The target is an Immunity 53 family protein from Verrucomicrobiales, or possibly one domain of it: MNAPNPPASDSTVDFSDLIAWYQSHCDDSWEHQYGVRLETLDNPGWLLTVDLIHTELEGHPMAPLQEGINPAGKPLAPRWLHCYVSENQFRGACDPTQVARLFREFDRFRRAALAL

Our starting design is a helical minibinder of 78 residues: GRPLTPEEAREKLGRLFAENGGNAAEALARELEQYRIEDLLTIASVIAKFLRRGLISESEYRAYSRVLREEARRLEAQ

Folding the sequences together gives this model.
């Protein structure tokens, strides 16, 4: 048990692989301009942004992952997800319940990029 | 085994590159045989950092990236 209060079902988010990735790029230069941001959205939802410039992930494409959104990217359902790469960033957005998925989709992108 | 940390990867790769000069691709291929796919991800990011810091050339980076890709594909096929 990691805490005195029981967690809500499926509320624990493991992003240790992202932590290690970020740490691997820290060199007293890169992290002063680039990094990782997690923010809330007024949709409502979450937005994970990861800078890829000057890393092994720069220049690698990702097929956009779109769930519960229309072709223009607007949410159509309470559960929605939009992950893509643009402007040398991974960007993952989702409804309030799916933040753990954003970290898993980034890790999936890392693995796919390694094998290409 | 426990995950390879970025610091451990940096130390191991630094020794490997120093011992082999610009011809470390074969040695890297042998070194990679002990690792899981998750460790290869860490190694890939650290090798990119070696390039960014000018410690290996672009041609070395391409060769080492190819070795990583070949091992990653082998592990995914298991």
């Amino acid at each position: 048990m990691n805490a005195p209060n029981p967690p809500a079902s499926d509320s624990t988010v493991d992003f240790s692989d992202l932590i290690a990735w970020y740490q691997s790029h820290c060199d007293d230069s890169w992290e002063h301009q680039y990094g990782v941001r997690l923010e809330t959205l007024d949709n409502p939802g979450w937005l994970l942004t990861v800078d890829l410039i000057h890393t092994e992930l720069e220049g690698h494409p990702m097929a956009p992952l779109q769930e519960g959104i229309n072709p223009a990217g607007k949410p159509l359902a309470p559960r929605w997800l939009h992950c893509y790469v643009s402007e040398n960033q991974f960007r993952g957005a989702c409804d309030p319940t799916q933040v753990a998925r954003l970290f898993r989709e980034f890790d999936r992108f890392r693995r796919a990029a390694l094998a290409l | 085994g426990r995950p390879l940390t970025p610091e451990e990867a940096r130390e191991k790769l630094g020794r490997l590159f120093a011992e082999n000069g610009g011809n470390a691709a074969e040695a890297l291929a042998r070194e990679l045989e002990q690792y899981r796919i998750e460790d290869l991800l860490t190694i890939a990011s650290v090798i990119a950092k070696f390039l960014r810091r000018g410690l290996i050339s672009e041609s070395e980076y391409r060769a080492y990236s190819r070795v990583l890709r070949e091992e990653a594909r082998r592990l995914e096929a298991q």

The site includes the target's helical stretch from D17 to H25, nearby D27 and W30, a loop from H54 to E56, and the end of the chain from R110 to L116. All structures and outcomes here are computed predictions, plausible but untested by experiment.

Take L41F, on the binder's third helix, where leucine rests against target R110 and L114. Is this variant predicted to be at least as good as the start? No, it falls far short. No reliable binding pose emerges, perhaps because the aromatic ring is too bulky here.

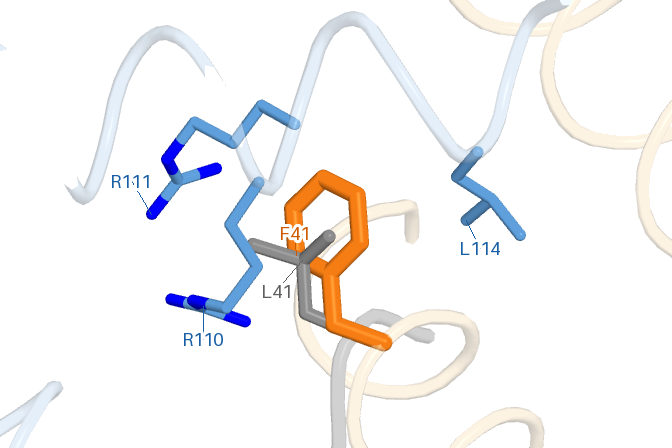
L41F near target R110, R111 and L114, with the old side chain gray, the new one orange and target residues blue. Each close-up shows one of several predicted models, with close polar atoms joined by dashes; some don't hold up in repeat predictions, and the text doesn't count them.

Binder K49 hydrogen-bonds to the backbone of target S24 and C26, while A72 touches target L114. Does K49R with A72Q enhance predicted binding? No, it reduces it sharply. The binder's placement becomes uncertain, and either larger side chain could be responsible.

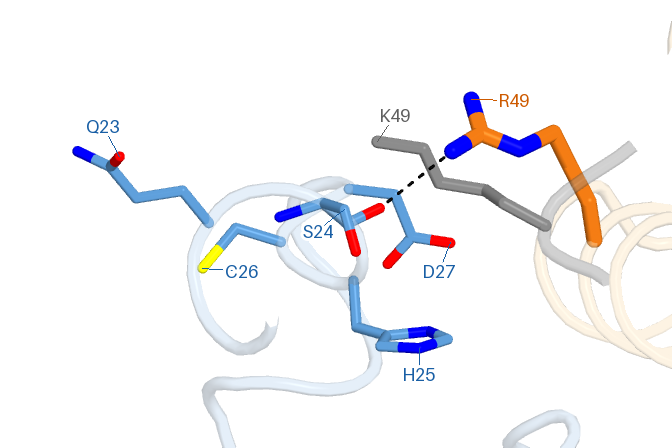
K49R beside target Q23 through D27.

Binder E38 forms a salt bridge with target R111. Does E38K gain or lose predicted affinity? It gains a great deal, and becomes our working design. Lysine bridges to target D17 instead, suggesting that this position is better placed to pair with the acid.

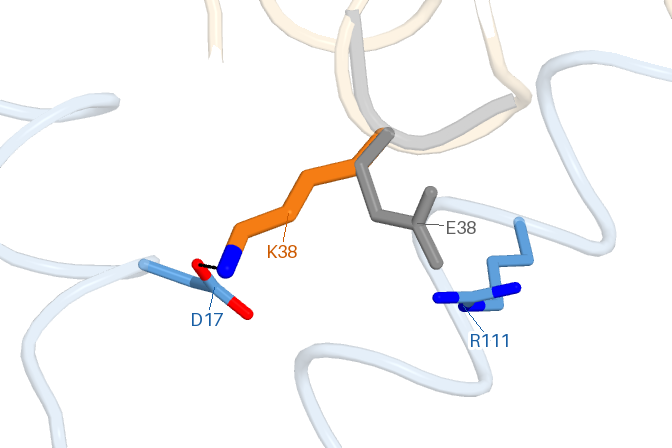
E38K with target D17 and R111.

Next comes L41D, replacing a leucine that now lies against target R110, R111 and L114. Is it expected to match the working design? No, it misses badly, with no dependable pose. Aspartate might seem suited to two arginines, but their hydrocarbon stems and the target leucine probably want a nonpolar partner.

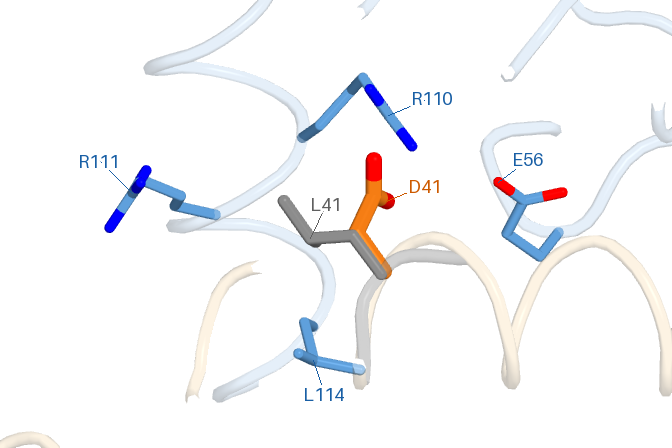
L41D laid onto the earlier pose, with target E56, R110, R111 and L114.

Binder G22 sits in a loop with no lasting target contact, and E76 only grazes target R111. Does G22P with E76A strengthen modelled binding? No, it weakens it greatly. Neither new residue holds a contact, so the interface explains little. Proline may strain the loop, but the swaps are not tested apart.

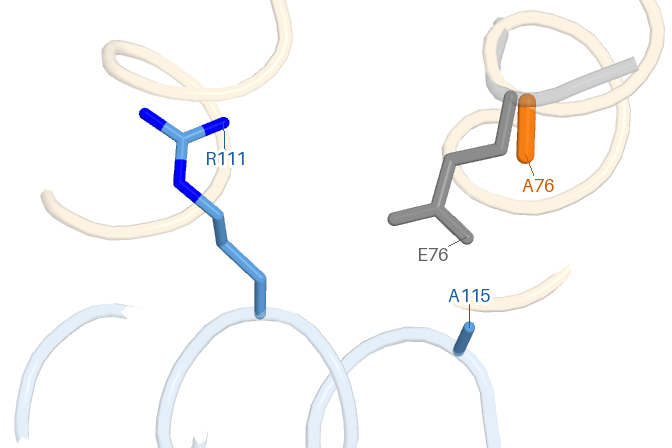
E76A with target R111 and A115.

What about K38L, at the lysine paired with target D17: does computed affinity rise or fall? It falls. Leucine scarcely reaches the aspartate, and the missing charge attraction is the likely cost.

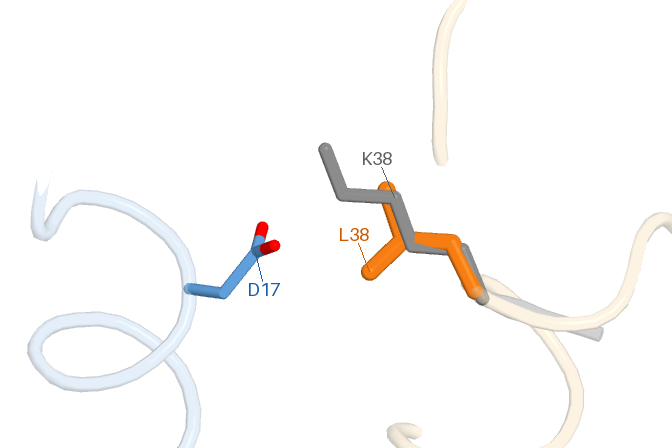
K38L beside target D17.

Binder V46, on the third helix, just brushes target S24. Does V46D hold its own in the prediction? No, it does far worse. Aspartate also just brushes that serine, but binder P6 leaves target A20 and S24, while contacts appear at target T55, E56 and A115. A charge here may disturb the binder's own packing and shift its seating.

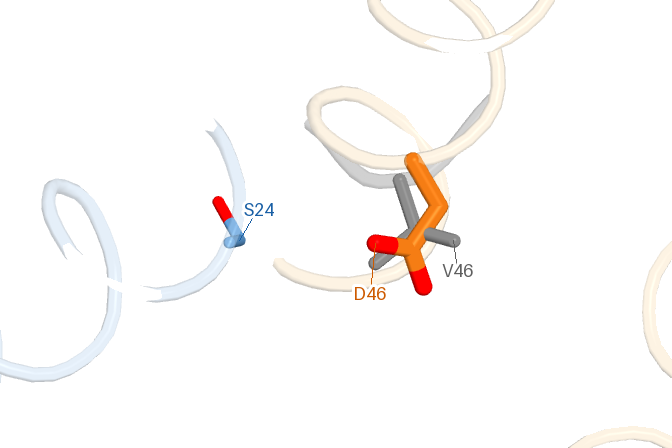
V46D beside target S24.

Return to binder K38 and its salt bridge with target D17. Does K38Q improve predicted binding? No, it reduces it greatly. Glutamine still touches the aspartate and even hydrogen-bonds to it, while backbone bonds from binder K49 and R52 rearrange. With leucine and glutamine both losing, positive charge appears to be what counts.

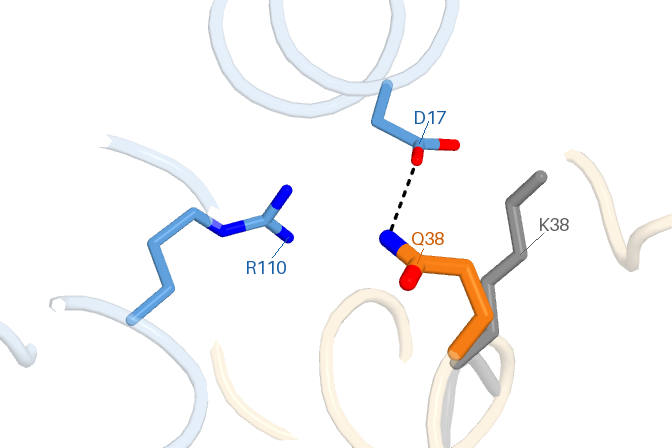
K38Q with target D17 and R110.

Binder A48 sits against target E56. Does A48L gain or lose modelled affinity? It loses heavily. Leucine adds contact with target T55, but binder R52 loses its bond to the backbone of target H25, and binder K49 changes partners. The branched side chain may fit awkwardly enough to displace its neighbours.

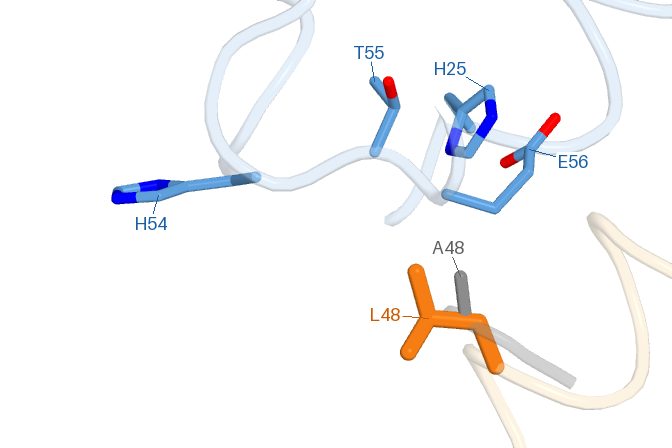
A48L with target H25, H54, T55 and E56.

Now pair L41G with R73W. The leucine lies on target R110, R111 and L114, and the arginine hydrogen-bonds to the backbone of target A115 and L116. Is this variant predicted to keep up with the working design? No, it trails far behind, without a convincing pose. Glycine removes a nonpolar side chain and can loosen a helix, while tryptophan cannot reproduce arginine's bonding; either could matter.

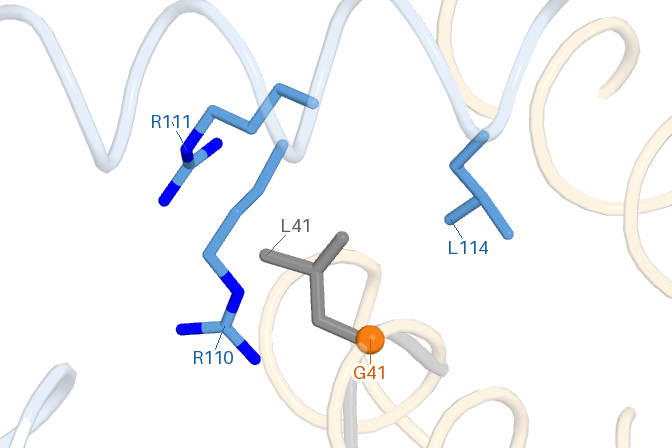
L41G laid onto the earlier pose, with target R110, R111 and L114.

Binder P6, on the first helix, nestles against target A20 and S24, whereas E31, on the second, has no steady target partner. Does P6R with E31F enhance computed binding? No, it drops steeply, and the pose is uncertain. Losing proline's compact fit is a plausible cause, though the phenylalanine may contribute.

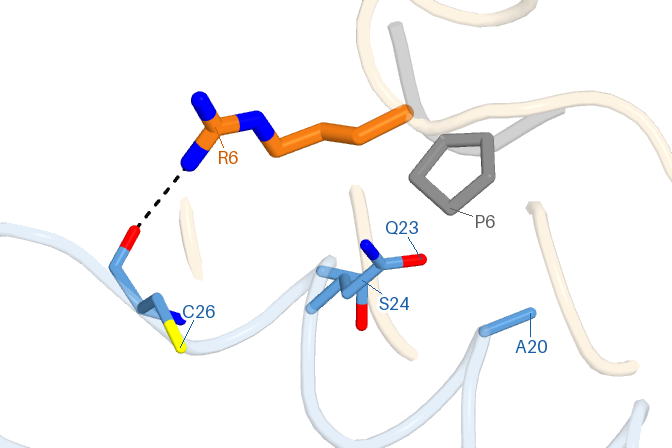
P6R with target A20, Q23, S24 and C26.

On the binder's fourth helix, Y61 skims target E56, and R73 holds the backbone of target A115 and L116. Does Y61F with R73S raise or lower expected affinity? It lowers it. Neither replacement keeps a steady contact. The lost backbone bonds may explain this, but we cannot rule out a role for the tyrosine's hydroxyl.

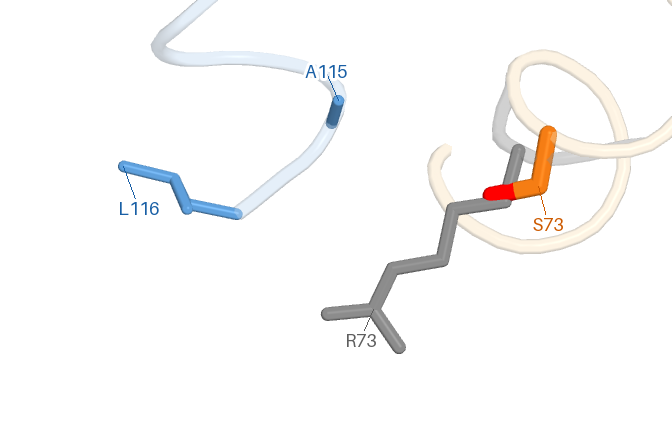
R73S with target A115 and L116.

Consider K49V. The lysine bonds to the backbone of target S24 and C26 and leans on target S24 and H25. Is the variant predicted to equal the working design? Yes, and it surpasses it, so K49V joins E38K. Valine rests on target H25, and binder S45 moves its hydrogen bond from target S24 to E56. A compact nonpolar contact may be worth more than bonds that require pinning down a flexible lysine.

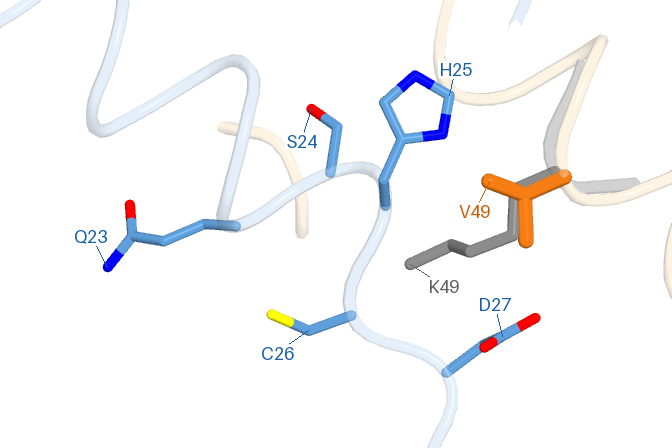
K49V beside target Q23 through D27.

Binder V46 still makes only glancing contact with target S24. Does V46P help modelled binding? No, it hurts severely, leaving no trustworthy pose. Proline lacks the backbone hydrogen that a helix needs, so it probably distorts the binder's main contact helix.

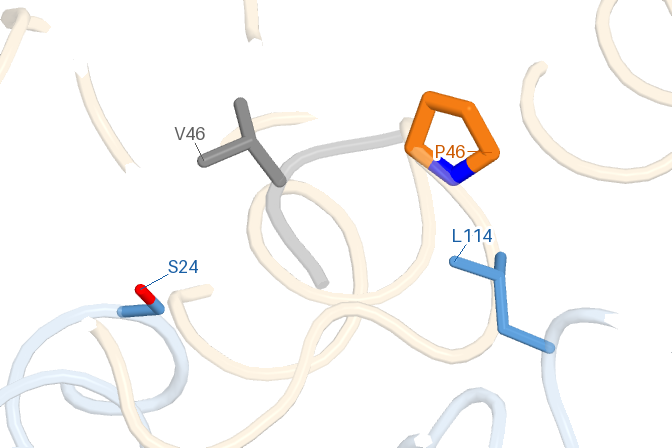
V46P laid onto the earlier pose, with target S24 and L114.

Binder I37 lightly touches target R111 and L114, and A48 meets target E56. Does I37E with A48M gain or lose predicted affinity? It gains, and both swaps are kept. Glutamate lies against target R111 and forms a salt bridge with it, methionine spans target H25, H54, T55 and E56, and binder L40 settles onto target L114. Unbranched methionine may fit where leucine did not, but position 49 has also changed since then, and neither swap can take the credit alone.

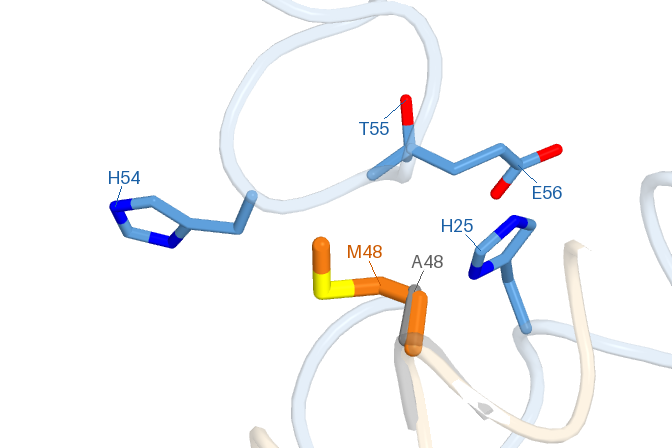
A48M with target H25, H54, T55 and E56.

And L40E, at that binder leucine resting on target L114? Is it expected to do at least as well as the working design? No, it falls far short. Glutamate keeps the contact, and binder R53 and R73 add others, so lost contacts are not the explanation. The likely penalty is placing a charge against a nonpolar side chain.

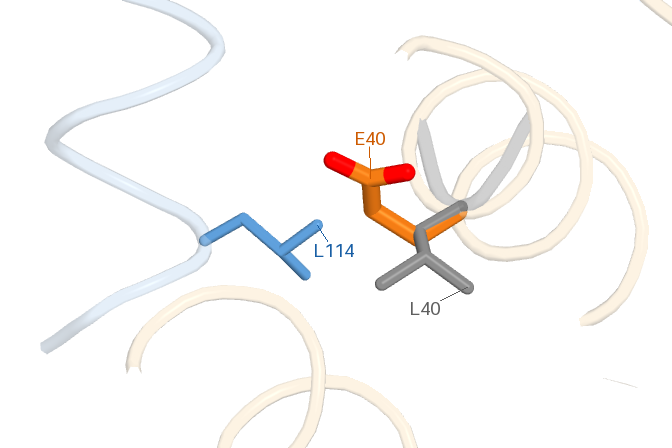
L40E beside target L114.

The best design therefore carries I37E, E38K, A48M and K49V, and is predicted to bind far better than the start, with a confidently modelled interface: GRPLTPEEAREKLGRLFAENGGNAAEALARELEQYREKDLLTIASVIMVFLRRGLISESEYRAYSRVLREEARRLEAQ

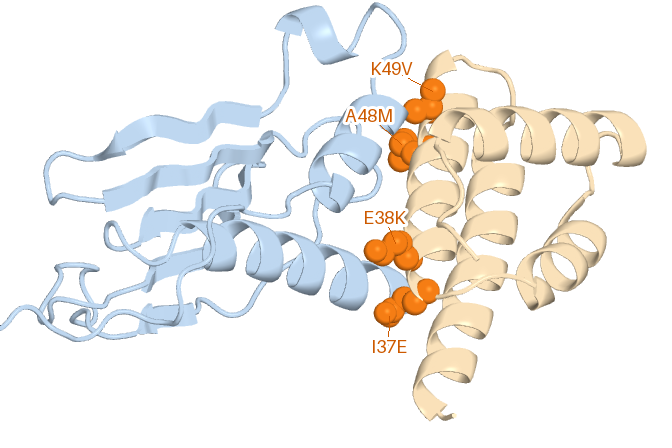
The whole final complex, with the target pale blue, the binder pale orange and side chains that differ from the start as orange spheres.

So what does this target want? The predictions favor an interface carried by the binder's third helix. At one end, they favor a positive residue at 38 for target D17, and leucines at 40 and 41 against the patch around target L114. Farther along, they favor compact, nonpolar valine at 49 on target H25. An acid at 37 for target R111 and a flexible methionine at 48 for the target's H54 to E56 loop are supported as a pair.

Binder S45 bonds to target E56, and binder R52 engages target H25, D27, W30 and H54, though neither position is varied here. On the flanks, binder P6 meets the target helix around S24, while binder R69, A72 and R73 hold the end of the target chain.

The predictions argue against neutralizing binder position 38, placing acids at 40, 41 or 46, putting an aromatic ring at 41, or interrupting the third helix with proline. Leucine at 48 adds a caution: touching more of the target need not improve predicted binding.